Designing a minibinder against a Hyphomonadaceae ferredoxin

The target is a ferredoxin from Hyphomonadaceae.

Target sequence: MAYRIHIHRRSTHWAKPSEGNITLDEVKALALKYPYLDFVEREERVGIGQCCGGKVCWTDDNILMGFQFAEGQLTADYVDDETVCRALYLAGLLKAKVQGDEGEFYRAGADGVEHYKS

Starting binder sequence: MSSPSSDFNERFNNVIRGFYLIVKRMLKKKAIETGNEELYSSMSEEVYELYERLQKEGESAPPEEANEVIARALREFDELLDKLLEKLESQ

Structure prediction before any mutation:
Amino acid sequence: MAYRIHIHRRSTHWAKPSEGNITLDEVKALALKYPYLDFVEREERVGIGQCCGGKVCWTDDNILMGFQFAEGQLTADYVDDETVCRALYLAGLLKAKVQGDEGEFYRAGADGVEHYKS
Amino acid sequence: MSSPSSDFNERFNNVIRGFYLIVKRMLKKKAIETGNEELYSSMSEEVYELYERLQKEGESAPPEEANEVIARALREFDELLDKLLEKLESQ
């Protein structure tokens, strides 16, 4: 499994969803508000009569570099400095935090991005 | 202890720094795509000057105006980005 980053409102990204969720409606509203964002709904769903979510994508980038919405979080599989910057932007708009799989949190640094453990 | 001013500053920096870097990447890609790479350097300087001004404005903004300050900053970036992208497309 590749290293991932998560945009969430919980104490940590693996905490129970009841600690805080980004809603699908909030994510869709962002994609409608900004022309450089698109929300691509997934056709395949796991579960009964339920839309599992979709992917927030940048119109200037590959859809694989987008952020998958699931369980009140946005998750990216491709992580480099640019993806973290895009995550920090989205997180700021959603009043959320960006956290990597190893538990580190990200923030804007002097010349890019930096991370820290809480 | 959570300080509203400290939380606002980090959130503002995350949004503005993140978008600044995204705008630069979008402009560079568009400049390459349209064959106008020579224009990127001056466009990057315009974006940096706006970024620095917005950072200064964010540092002095009252925390209770956080959402409005962020929204205004993003509108200014959006307007500059649209202007520069259109310039690249018209060359």

All structures and effects on binding described here are computer predictions, not measurements.

The first candidate carries L81N, in the binder's third helix, and predicted affinity is about the same. L81 only grazes target Y36, and the smaller, polar N81 makes no lasting contact. Binder M26 also loses touch with Y36, apparently at little cost. The starting sequence remains the best design so far.

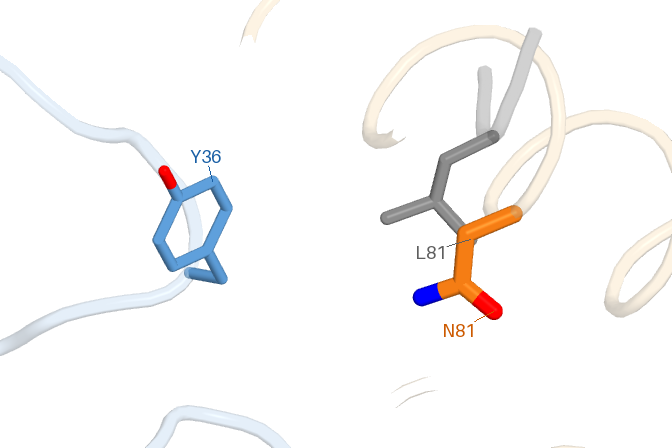
L81N is shown near target Y36, with the old side chain in gray, the new one in orange and target residues in blue. Throughout, dashed lines are the polar contacts of just the one model drawn; a bond that most other predictions lack is treated as absent in the text.

With R11K, in the first helix, predicted affinity decreases. R11 lies against target G92 and K95 and hydrogen-bonds to the G92 backbone, whereas the lysine version cannot be placed reliably on the target. Both residues are positive, so charge alone does not seem to be what arginine contributes. R11 stays.

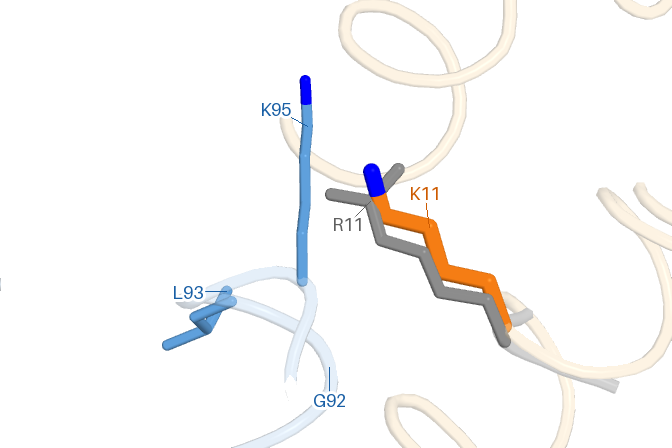
R11K is shown with target G92, L93 and K95.

The third-helix change D78A increases predicted affinity. D78 only brushes target Y34 and Y36, while A78 nestles against P35 and Y36 and forms a backbone hydrogen bond with Y36. Nearby, binder L74 gains contact with Y34, and binder D82 hydrogen-bonds to Y36. A small, uncharged side chain probably lets the helix settle closer to this aromatic target loop. This becomes the best design so far.

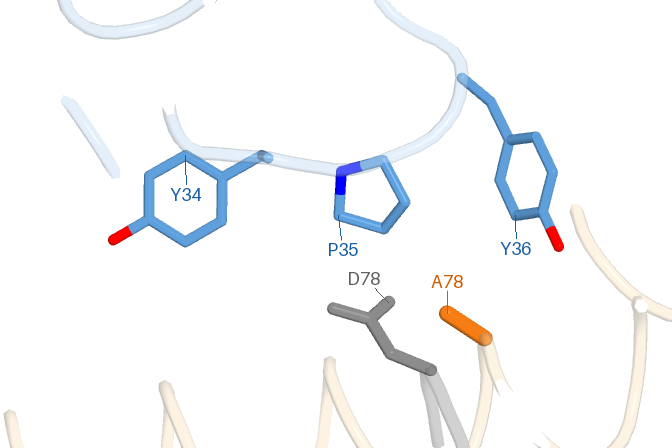
D78A is shown with target Y34, P35 and Y36.

Next comes R25M, in the first helix, and predicted affinity decreases sharply. R25 rests against target E82 and forms a salt bridge with it, despite the like charge of target R86 nearby. With methionine, the model finds no convincing arrangement of the complex. Methionine is long but neutral, so the lost charge pairing is a likely cause. R25 is retained.

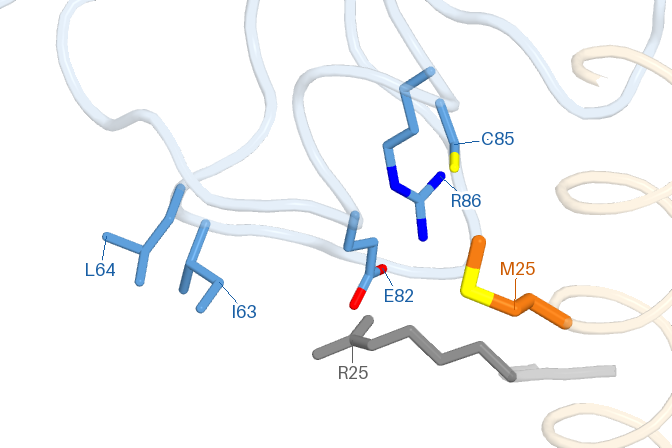
R25M is shown with target I63, L64, E82, C85 and R86.

K29M, one turn further along, brings a large decrease in predicted affinity. The binder's position on the target becomes uncertain, although K29 has no persistent contact in the best design so far. Present contacts therefore do not explain the result. In the starting design K29 hydrogen-bonds to the backbone of target D60, which methionine's side chain could not do. The change is dropped.

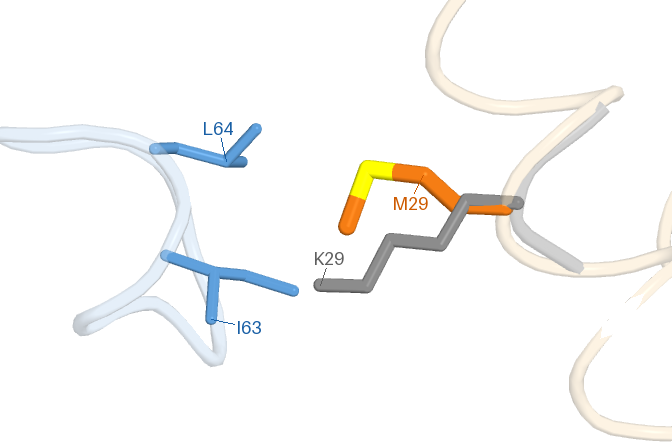
K29M is shown with target I63 and L64, with the variant laid onto the earlier design's pose.

When binder R11 is replaced in R11D, predicted affinity decreases steeply. Arginine's contacts with target G92 and K95 give way to a complex with no dependable geometry. A negative residue might seem a good partner for K95, but aspartate is short and cannot donate a hydrogen bond to a backbone carbonyl, which may matter more here. Arginine stays.

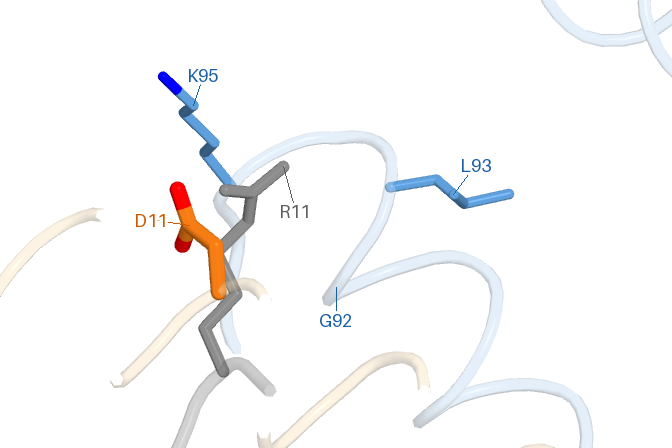
R11D is shown with target G92, L93 and K95.

A candidate combining P4S, Y48E and A78D decreases predicted affinity. Binder positions 4 and 48, in the first and second helices, make no regular target contact before or after. The restored D78 touches and hydrogen-bonds to target Y36, but the contact with P35 is gone, as is binder D82's hydrogen bond to Y36. This agrees with the earlier benefit of alanine, though the other two changes may share the blame. None is kept.

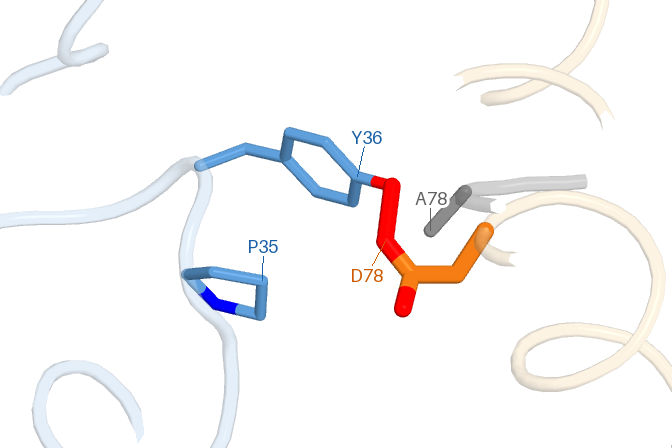
A78D is shown with target P35 and Y36.

At the binder's N-terminus, M1V decreases predicted affinity. Neither methionine nor valine engages the target. Far along the chain, binder A78 loses its contact with target P35 and its backbone hydrogen bond with Y36, but the contacts do not show how a terminal change would cause that. M1 remains.

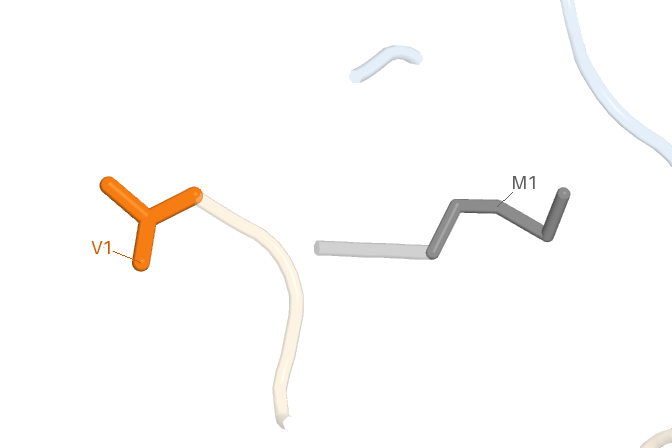
M1V is shown with the old binder laid onto the new pose and no target residue close enough to draw.

Predicted affinity decreases greatly with E10N, in the first helix. E10 lies against target R107, and the asparagine version has no trustworthy placement. Asparagine is shorter and neutral, so it plausibly gives up both reach and attraction to this basic part of the target. E10 is retained.

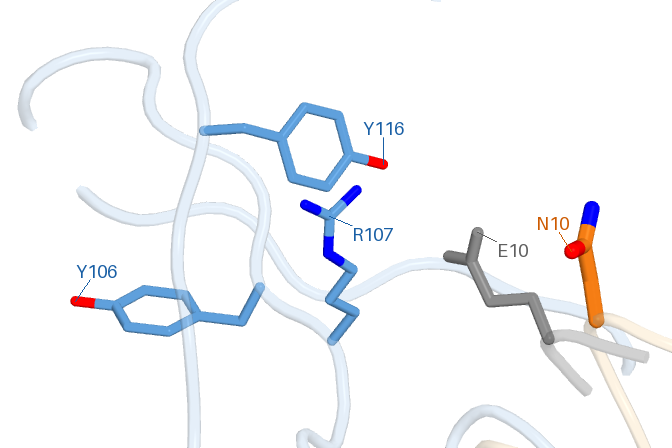
E10N is shown with target Y106, R107 and Y116.

The conservative change K29R produces a large decrease in predicted affinity. Where K29 has no stable partner, R29 forms a salt bridge with target E82 and comes close to the positive R86. The whole binder shifts, and its A78 loses the P35 contact and the backbone hydrogen bond with Y36. The new salt bridge may come at the expense of the fit elsewhere. Lysine, which fares better than either arginine or methionine, stays.

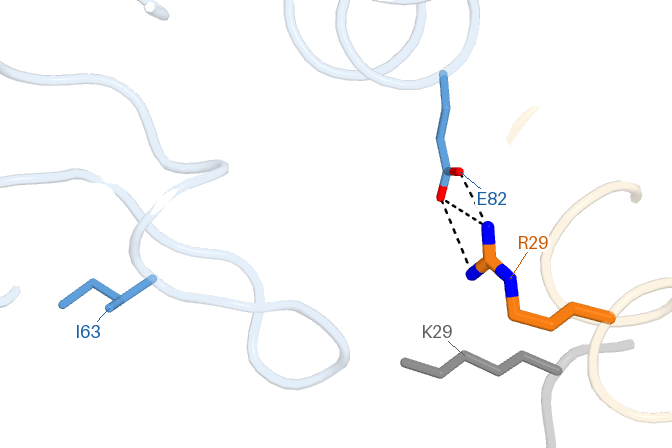
K29R is shown with target I63 and E82.

With N67D, in the third helix, predicted affinity increases. N67 hardly reaches target K95, while D67 forms a salt bridge with it. The two side chains are nearly the same size, so the added negative charge is the likely benefit. Binder A78 loses its backbone hydrogen bond with target Y36, yet this candidate becomes the best design so far, carrying D78A and N67D.

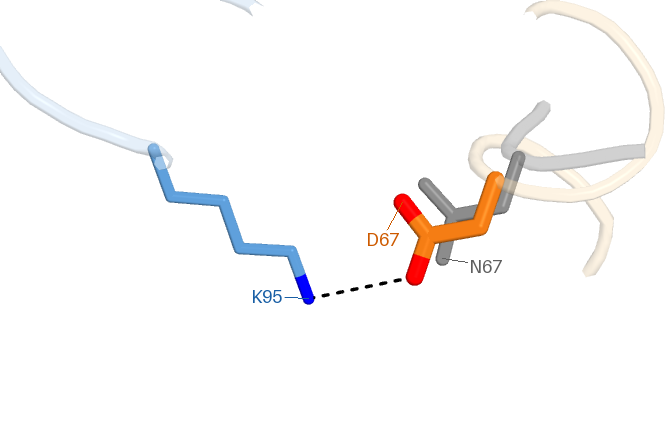
N67D is shown with target K95.

R11N leaves predicted affinity essentially unchanged. N11 still touches target G92, but gives up arginine's backbone hydrogen bond and its contact with K95, along with the clash of positive charges there. Binder I22 also gains contact with target Y89. These effects may roughly cancel. Positive charge thus seems dispensable at position 11, at least with D67 present, even though lysine and aspartate fared poorly before. R11 is kept.

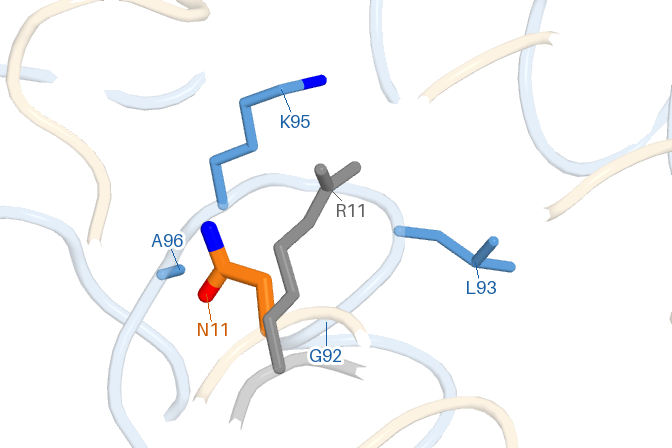
R11N is shown with target G92, L93, K95 and A96.

For V15A, in the first helix, predicted affinity decreases heavily. V15 fits against Y89, G92 and L93 on a target helix, while A15 reaches only G92. Binder R11 also loses contact with G92, and binder F19 with target Y36. New contacts elsewhere, including a hydrogen bond from binder E10 to target Y116, do not compensate. Valine's branched side chain probably fills a hydrophobic patch that alanine leaves partly uncovered, and it is retained.

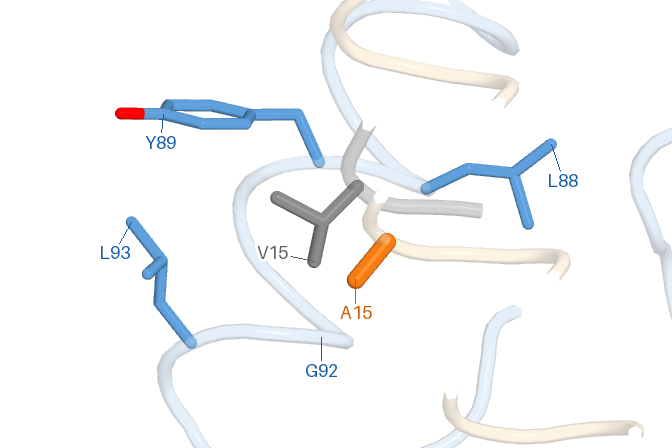
V15A is shown with target L88, Y89, G92 and L93.

The neighboring change I16V decreases predicted affinity. Neither residue holds a contact with the target, and binder E10 even gains a salt bridge with target K97. The interface offers no explanation, though the smaller side chain might weaken the binder's own packing. I16 stays.

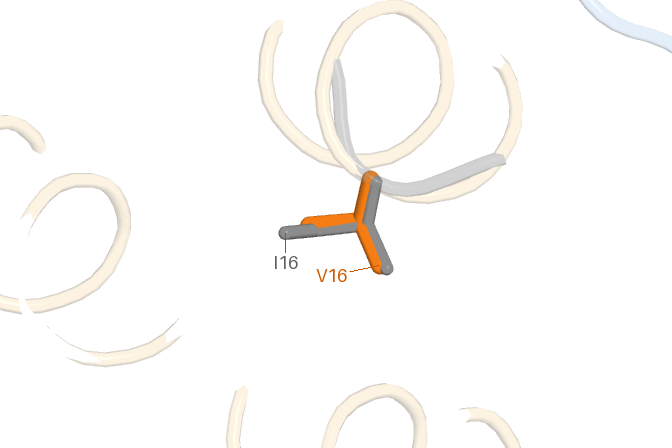
I16V is shown with no target residue close enough to draw.

Together, the first-helix changes R17L, F19E and I22T increase predicted affinity. R17 touches target A108 and hydrogen-bonds to the backbone of G109 and A110, whereas L17 lies across C85, A108 and G112, a largely nonpolar surface that should suit leucine. E19 keeps F19's contact with target Y89 but not Y36. I22 sits against target W58 and R86, while the smaller T22 only skims W58.

Elsewhere, binder R25 and K29 gain salt bridges with target D60, and binder E10 gains one with target K97. Binder L74 leaves target Y89, and binder D82 loses its hydrogen bond to Y36. Better nonpolar fit and charge pairing may outweigh the losses, but no single change can be credited. All three enter the best design so far.

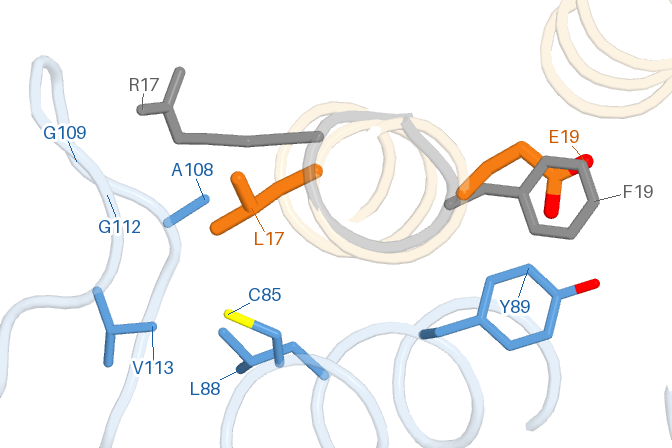
R17L and F19E are shown with target C85, L88, Y89, A108, G109, G112 and V113.

L21M, also in the first helix, increases predicted affinity. Both residues rest against target C85, and binder D67 loses its salt bridge with target K95, so the contacts do not account for the gain. Flexible, unbranched methionine may simply fit the cysteine more comfortably. The change is kept.

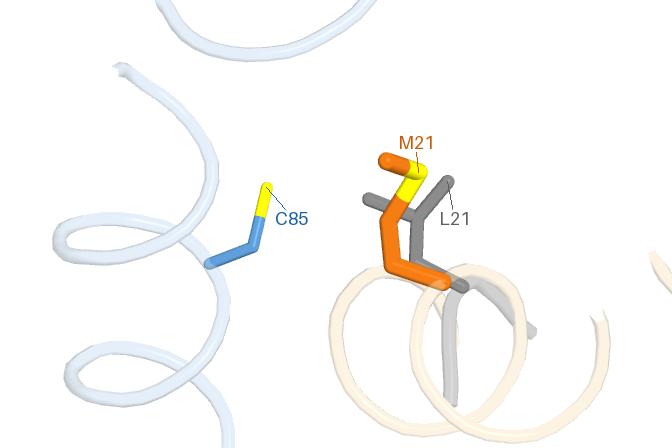
L21M is shown with target C85.

That last candidate is the best overall, combining R17L, F19E, L21M, I22T, N67D and D78A. Its predicted affinity is far higher than the starting design's, and its interface is modelled with confidence.

Final binder sequence: MSSPSSDFNERFNNVILGEYMTVKRMLKKKAIETGNEELYSSMSEEVYELYERLQKEGESAPPEEADEVIARALREFAELLDKLLEKLESQ

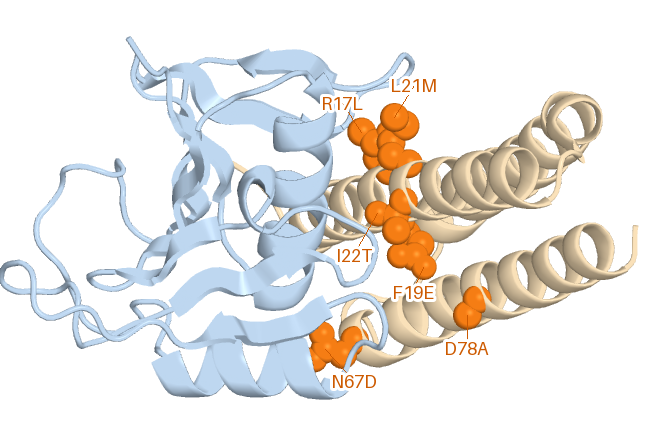
The final complex is shown with the target in pale blue, the binder in pale orange and side chains that differ from the start as orange spheres.

The predictions favor a binder whose first helix carries most of the interface, with a nonpolar middle flanked by charges. Binder V15 supplies bulk against target Y89, G92 and L93, and M21 is preferred to leucine against C85. L17 covers C85, A108, G112 and V113, though it was tested only together with E19 and T22. Binder N14, never varied, touches target L88 and hydrogen-bonds to the A108 backbone.

At one end, the predictions favor an acidic E10 facing target K97 and R107, and arginine or asparagine at position 11 beside G92. At the other, they favor R25 paired with target D60, D61 and E82, and lysine at position 29 paired with D60. In the final design, binder E19, T22, M26 and L81 meet target Y36, and L74 meets Y34. The third helix does better with a small, neutral residue at 78 and aspartate at 67, although neither holds a steady target contact in the final model.

The changes to avoid, by these predictions, are removing the charge at binder positions 10, 25 or 29, shrinking V15, and placing lysine or aspartate at 11. Seemingly mild changes also deserve caution, since K29R, I16V and M1V all decrease predicted affinity.